# Nanobody designs against a bacterial ParE-like toxin domain-containing protein

Target sequence: MRHFASPSYWECYERLPENIRNIANKNFKLLKTNPSLPSLHLKKVKRYYSVRIGMKYRALGIGIKEGILWFWIGTHSEYDKIISQIG

Starting nanobody, numbered sequentially along the chain: QVQLVETGGGLVQPGGSLRLSCAASGFTFIVLDLGWARQVPGKGLEWVSYIGVVGITYYQDSVKGRFTISRDNAKSTVYLQMNSLKPEDTAVYYCATLLVDDRDEIVPSSWGQGTQVTVSS

Backbone model:
Amino acid sequence: MRHFASPSYWECYERLPENIRNIANKNFKLLKTNPSLPSLHLKKVKRYYSVRIGMKYRALGIGIKEGILWFWIGTHSEYDKIISQIG
Amino acid sequence: QVQLVETGGGLVQPGGSLRLSCAASGFTFIVLDLGWARQVPGKGLEWVSYIGVVGITYYQDSVKGRFTISRDNAKSTVYLQMNSLKPEDTAVYYCATLLVDDRDEIVPSSWGQGTQVTVSS
């Protein structure tokens, strides 16, 4: 499974605290090598994918032909709002 | 597969305006980053503008203040309002979805067929 990111993902990423950016980098390396690792909490919610980034952050992706396109990263409270809106 | 259809091109005099539309189908529009590239005769492809899921926008310097990109998620459509058009804006305009590649460059993932804009001098 291949992983891609959009410009919007990287814009959200650049707004994160430095320690959260470091956790995101580590977790996406692990996604590429061992996506079943339980600490990642990779989930499919409807047609979207999510992973945990530390205690209070999540990333969102959508399935594409070649893999997963990650389009957003932010707090878990923002995540809850987005998931309710994008169905 | 996302499908993109551009409309709104045409012939216009310098100083005039056009509004390009890009209708998207076959994918979840609201999670896509979308943009406009143009094929200028003799210069190749260049990015004109793009708009992200969270409202992030980019404009190339030559179009800032004249062009405005927007999206309507209910209609799954991206617009490019082009004002104060100049002969150098003459090009085929393509709508595209966006990725960031391994070199951190923004690249197109899917393209429309393009729409011709001609600004006569």

All structures and binding effects described here are computed predictions, and none has been measured.

## Design 1: F27W

With F27W in the binder's CDR1, predicted affinity rises. F27 lies against target I62 alone, whereas W27 keeps that contact and also reaches target R47 and Y48. The gain probably comes from covering more of this patch, where a tyrosine ring and the long arginine side chain both suit an aromatic partner. F27W is carried forward.

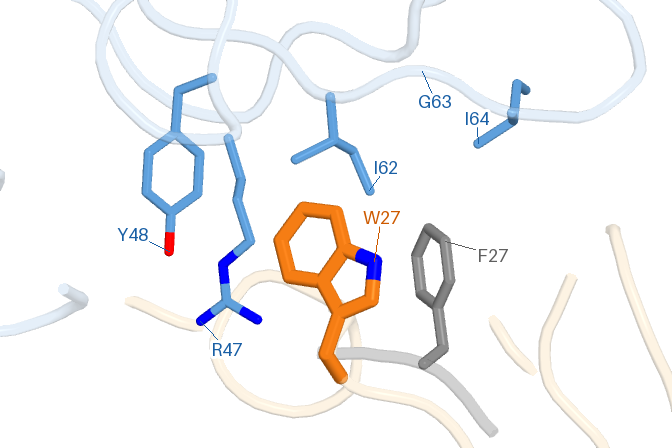
F27W beside target R47, Y48, I62, G63 and I64, with the old side chain gray, the new one orange and target residues blue. Each close-up shows one of several predicted models, with close polar atoms joined by dashes; the discussion ignores those that don't recur across predictions.

## Design 2: I56E

I56E, in CDR2, makes the modelled interaction weaker than in the best design so far. I56 rests on target P7 and E11. The glutamate forms a hydrogen bond to target S8, but it leaves P7 and brings a negative charge close to E11. Elsewhere, binder V53 gains packing against S8 and binder I30 loses target I86. Charge repulsion and lost packing plausibly outweigh the new contacts, and the edit is dropped.

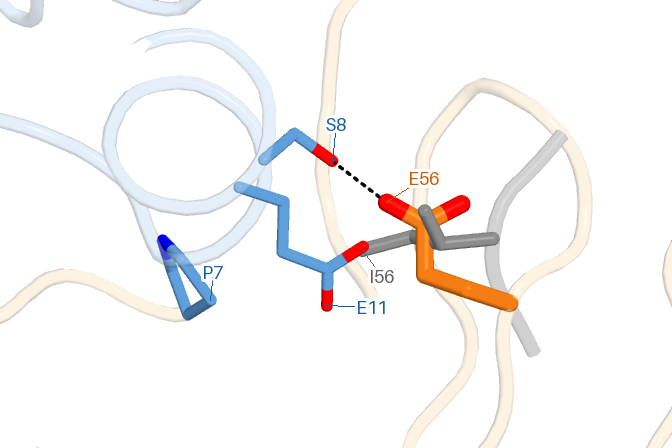
I56E with target P7, S8 and E11.

## Design 3: D33F

Predicted affinity falls sharply with the CDR1 edit D33F. D33 sits against target P7 and S8 and hydrogen bonds to both the backbone and side chain of S8. These residues begin a helix, where exposed backbone NH groups generally welcome a carboxylate. Phenylalanine is bulkier and cannot form those bonds, a likely explanation, although the variant has no reliable pose to inspect. D33 stays.

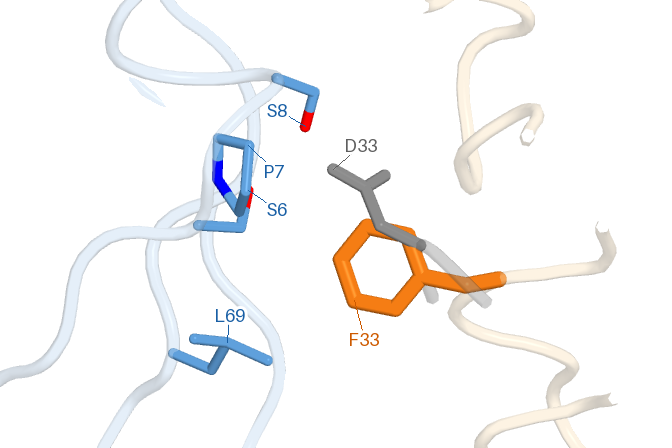
D33F with target S6, P7, S8 and L69.

## Design 4: W27F, V53P and I106P

W27F, V53P and I106P put one edit in each CDR, and the modelled interaction gets much weaker. Beforehand, W27 covers target R47, Y48 and I62, the V53 backbone hydrogen bonds to target S8, and I106 touches target P7. Afterwards, the binder cannot be placed with confidence. Proline removes a backbone NH and restricts loop shape, so either proline could be disruptive, but the effects cannot be separated. None of the edits is kept.

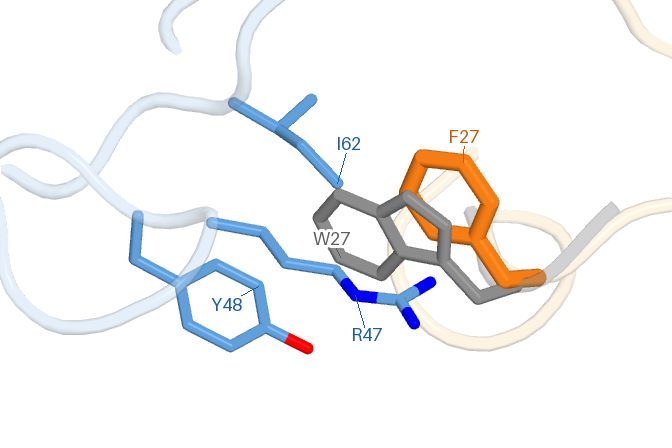
W27F with target R47, Y48 and I62.

## Design 5: G52W, I56F and L99P

Combining G52W and I56F in CDR2 with L99P in CDR3 greatly decreases predicted affinity. In the best design so far, G52 grazes target S8, I56 meets target P7 and E11, and L99 lies on target F4. The variant's binding geometry is uncertain. The new rings may crowd the target helix, or the proline may distort CDR3. All three edits are discarded.

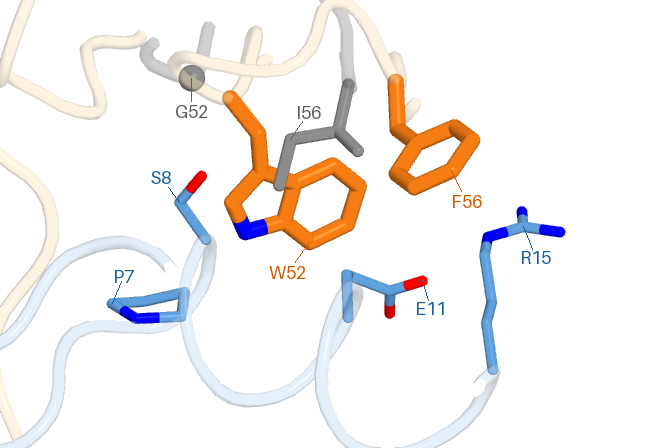
G52W and I56F near target P7, S8, E11 and R15.

## Design 6: I56R and V100W

Predicted affinity falls steeply when I56R is paired with V100W in CDR3. R56 forms a salt bridge with target E11, but it loses target P7 and approaches the positive target R15. Binder Y58 adds a hydrogen bond to E11. W100 preserves valine's backbone hydrogen bond with target A5 and its contact with target W10, yet also loses P7. Poorer packing on P7, repulsion from R15 or both may outweigh the salt bridge. Neither edit is retained.

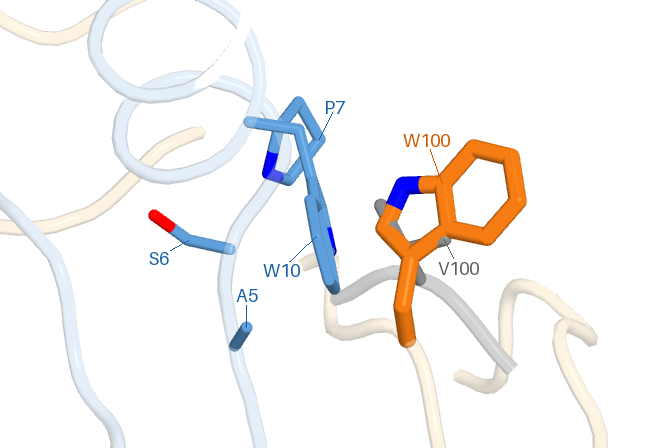
V100W with target A5, S6, P7 and W10.

## Design 7: T28G and I30L

The CDR1 edits T28G and I30L make the modelled interaction stronger. T28 packs against target I62, which G28 only brushes, and I30 contacts target I86, while L30 has no consistent partner. The contacts therefore do not explain the gain. Glycine might let the loop settle more comfortably, but neither edit is tested alone. Both join W27 in the best design so far.

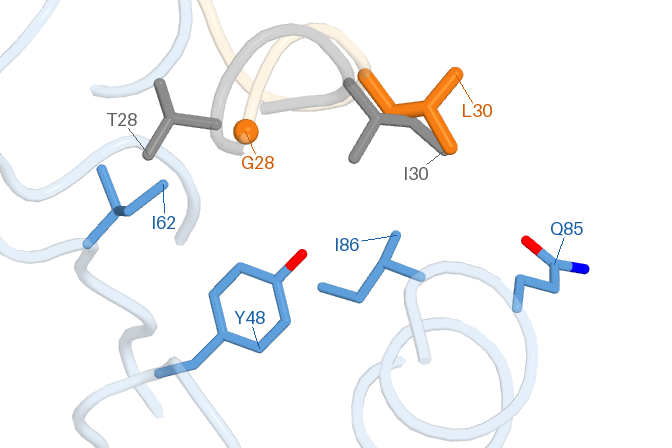
T28G and I30L with target Y48, I62, Q85 and I86.

## Design 8: G28Q, D33Y and I56V

G28Q, D33Y and I56V together bring a large decrease in predicted affinity. Before the edits, G28 hardly meets target I62, I56 leans on target E11, and D33 hydrogen bonds to target S6 and S8. No dependable pose emerges afterwards. Since D33F alone is very damaging, another aromatic ring at 33 is the leading suspect, though the other edits may contribute. The set is dropped.

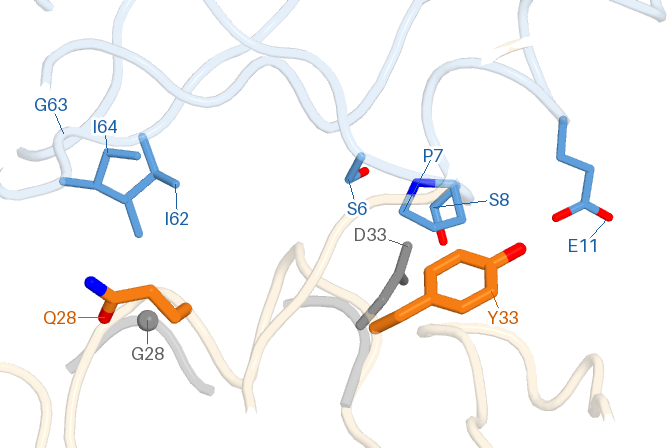
D33Y and G28Q, laid onto the earlier design's pose, with target S6, P7, S8, E11 and I62 to I64.

## Design 9: V53T, V100M and I106Y

With V53T in CDR2 and V100M and I106Y in CDR3, predicted affinity falls. T53 keeps the backbone hydrogen bond to target S8 and adds one through its hydroxyl. Y106 takes over isoleucine's contact with target P7, which binder Y50 now also touches. M100 retains the backbone bond to target A5 but loses valine's packing on target P7 and W10. A compact, branched residue may fit there better than flexible methionine. The edits are not kept.

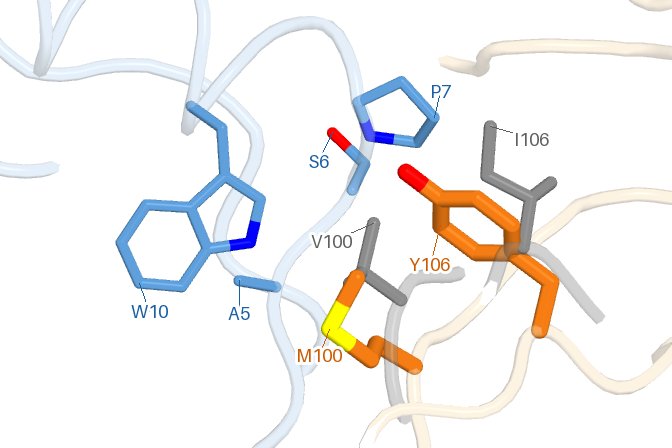
V100M and I106Y beside target A5, S6, P7 and W10.

## Design 10: W27F, I56T and S109E

Predicted affinity increases with W27F, I56T and the CDR3 edit S109E. The restored F27 now reaches target R47, Y48 and I62, as W27 does, so covering that patch does not require tryptophan. T56 replaces isoleucine's packing on target E11 with a hydrogen bond, a natural pairing of hydroxyl and carboxylate.

E109 lies against target I64, which S109 scarcely reaches, presumably using the carbon portion of its longer side chain. Binder Q1, in the framework, also gains contact with I64. Any of these changes could contribute, and all three edits are carried forward alongside G28 and L30.

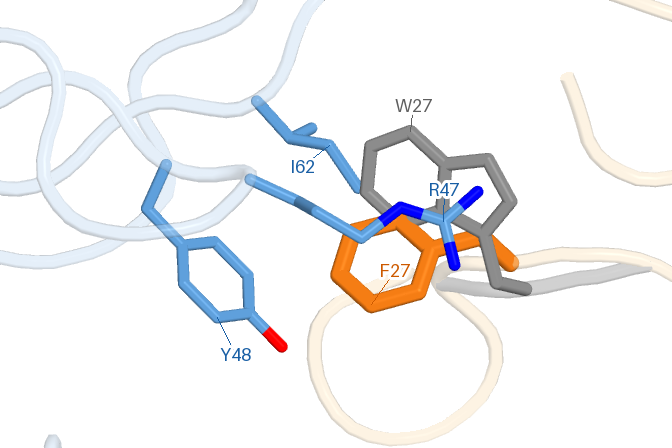
W27F beside target R47, Y48 and I62.

## Design 11: L32P and L98H

The modelled interaction gets far weaker with L32P in CDR1 and L98H in CDR3. L32 has only marginal contact with target I62 and L69, while L98 rests on target P7. The variant yields no trustworthy placement. Proline could distort the backbone between binder V31 and D33, and histidine puts a polar ring at a nonpolar contact. Both leucines stay.

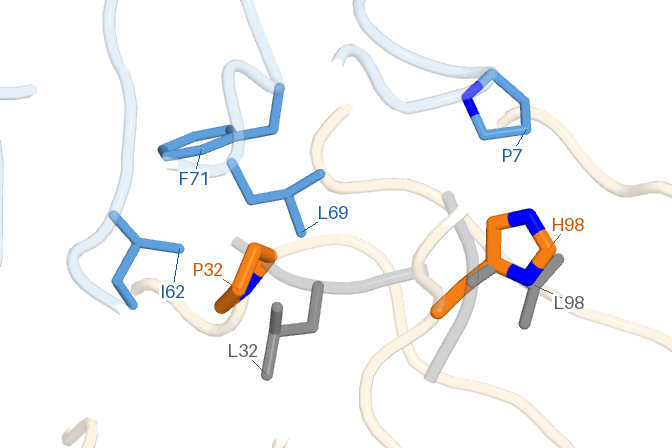
L98H and L32P with target P7, I62, L69 and F71.

## Design 12: V31I, L98Y and E109F

V31I in CDR1, together with L98Y and E109F, makes predicted affinity fall substantially. I31 keeps valine's partners, target Y48, I62, F71 and I86. Y98 stays on target P7, joined by binder Y50, and F109 reaches target L69 as well as I64. Binder Q1 loses I64, but these contacts hardly account for so large a decline. The bigger side chains may fit less well while touching the same residues. None is adopted.

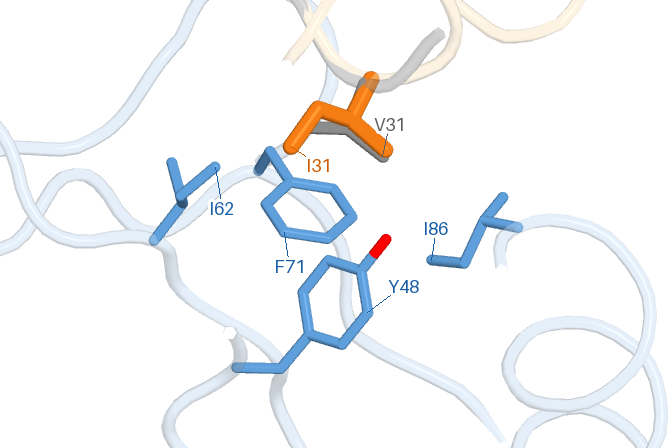
V31I among target Y48, I62, F71 and I86.

## Design 13: I106N and E109D

I106N and E109D, both in CDR3, weaken the modelled interaction. The packing of I106 on target P7 and of E109 on target I64 dwindles to glancing contact. Binder Q1 also leaves I64, and binder D33 loses its hydrogen bond to target S6. Both replacements are short and polar, so they probably offer too little nonpolar surface to P7 and I64. The best design so far is unchanged.

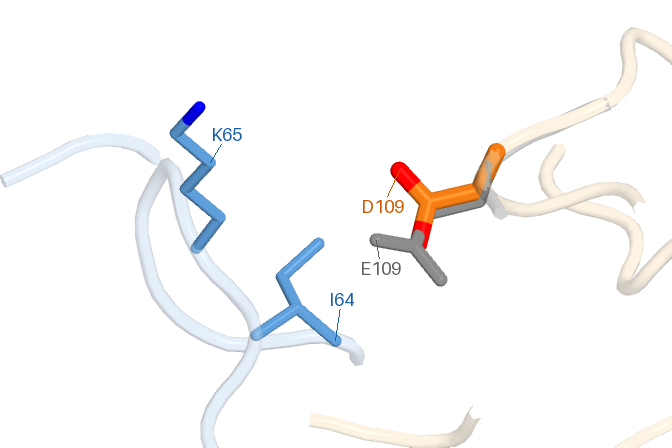
E109D with target I64 and K65.

## Design 14: V31L, G52L and V53L

Predicted affinity decreases with V31L, G52L and V53L. L31 holds on to target I62, F71 and I86 but loses target Y48. In CDR2, L52 reaches target P7, where glycine only skims target S8. L53 keeps the backbone hydrogen bond to S8 and adds packing on S8 and F71. A poorer fit at 31 or crowding in CDR2 could outweigh the added contacts. The edits are set aside.

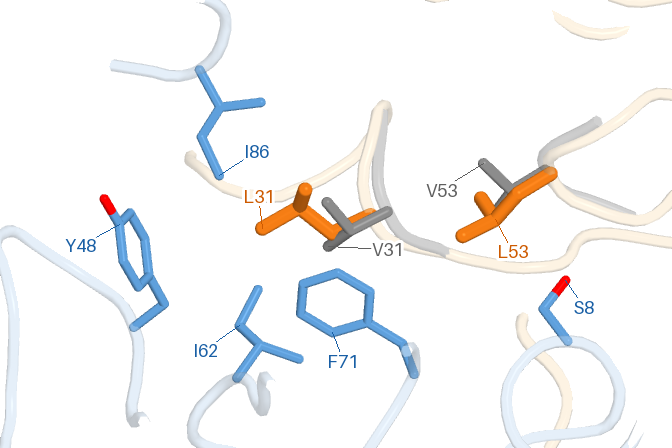
V31L and V53L with target S8, Y48, I62, F71 and I86.

## Design 15: D33S, L98I and V100T

D33S, L98I and V100T leave the modelled interaction much weaker. All three original residues touch target P7, with D33 also bonding to target S6 and S8, and V100 meeting target A5 and W10. The new pose is too uncertain to assign contacts. Serine lacks aspartate's charge and reach, isoleucine branches differently from leucine, and threonine swaps one of valine's methyl groups for a hydroxyl. Any of these might upset the fit around P7, and none is kept.

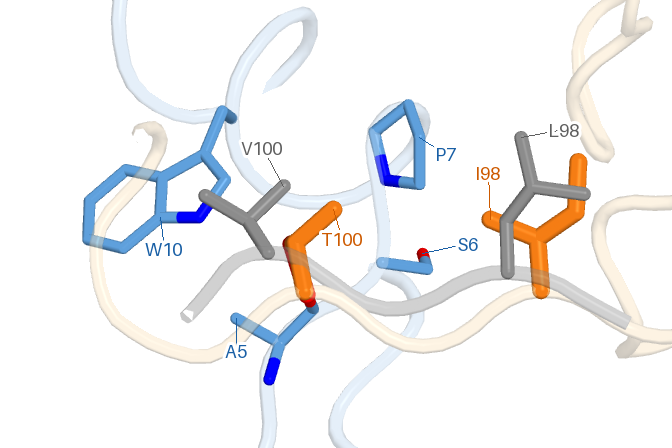
V100T and L98I with target A5, S6, P7 and W10.

## Design 16: V31Y

With V31Y alone, predicted affinity falls sharply. V31 nestles among target Y48, I62, F71 and I86, whereas tyrosine keeps only Y48 and F71. The disturbance spreads: binder F27 loses I62 and binder Q1 loses target I64, although binder L32 gains I62. This suggests that the ring is too large for the hydrophobic site and shifts nearby parts of the binder. V31 stays.

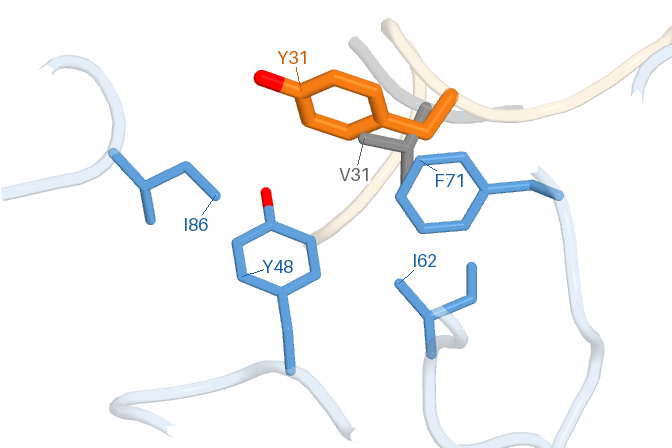
V31Y among target Y48, I62, F71 and I86.

## Design 17: L98F

L98F leaves predicted affinity about the same. Phenylalanine contacts target P7 as leucine does, and binder Y50 also comes against P7. The position appears to accept either nonpolar side chain, with no clear benefit from the larger one. L98 is retained.

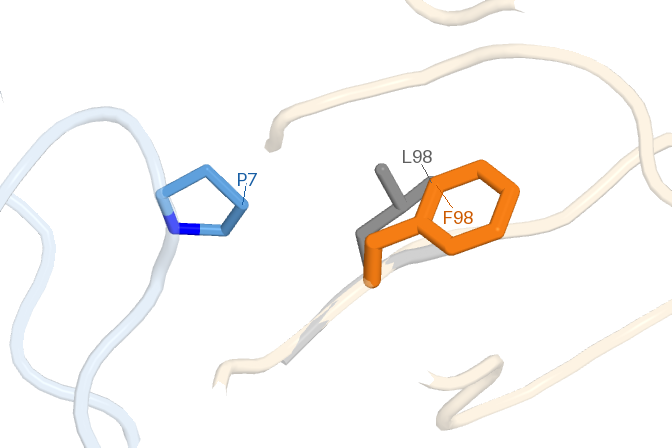
L98F beside target P7.

## Design 18: L99M

The modelled interaction is essentially unchanged by L99M. Methionine preserves leucine's contact with target F4, while binder Q1 loses target I64. Similar size and hydrophobicity probably let either residue serve against the F4 ring. The edit is not carried forward.

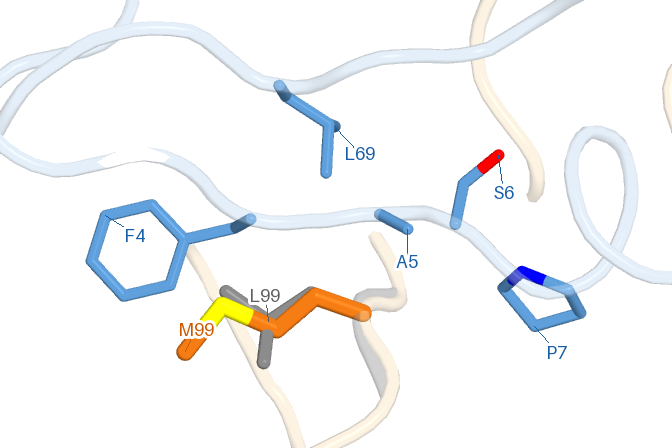
L99M with target F4, A5, S6, P7 and L69.

## The final design: T28G, I30L, I56T and S109E

Design 10 is the best overall, with a confidently modelled interface and predicted affinity far above that of the starting nanobody. It carries T28G, I30L, I56T and S109E, with position 27 back at its original phenylalanine.

Final sequence: QVQLVETGGGLVQPGGSLRLSCAASGFGFLVLDLGWARQVPGKGLEWVSYIGVVGTTYYQDSVKGRFTISRDNAKSTVYLQMNSLKPEDTAVYYCATLLVDDRDEIVPESWGQGTQVTVSS

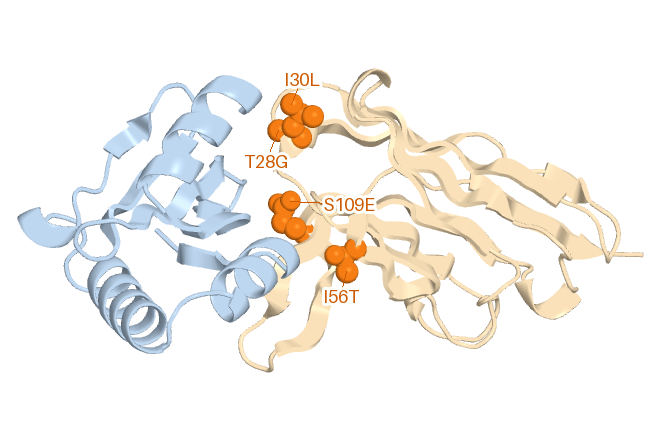
The whole final complex, with the target pale blue, the binder pale orange and side chains that differ from the start as orange spheres.

## What this target wants from a binder

Around target S6, P7 and S8, the predictions favor hydrogen bonds from binder D33, surrounded by nonpolar packing. Binder L98, V100 and I106 gather on P7, while the backbones of V53 and V100 bond to target S8 and A5, respectively. Binder position 98 accepts leucine or phenylalanine, and position 99 accepts leucine or methionine against target F4.

On the hydrophobic surface around target Y48 and I62, the predictions favor a compact valine at binder position 31 and an aromatic ring at 27. They also favor a neutral hydrogen bond donor at binder 56, facing target E11, and glutamate at binder 109, against target I64. The support for those two, as for binder G28 and L30, comes only from combined edits.

The clearest things to avoid are an aromatic ring at 33, tyrosine at 31 and a negative charge at 56. New prolines in the CDRs, replacements for V100, larger residues at 52 and the N106 and D109 pair also accompany lower predicted affinity, though their individual effects are unresolved. Added contacts alone are a poor guide, since several designs gain packing, a hydrogen bond or a salt bridge and are still predicted to bind more weakly.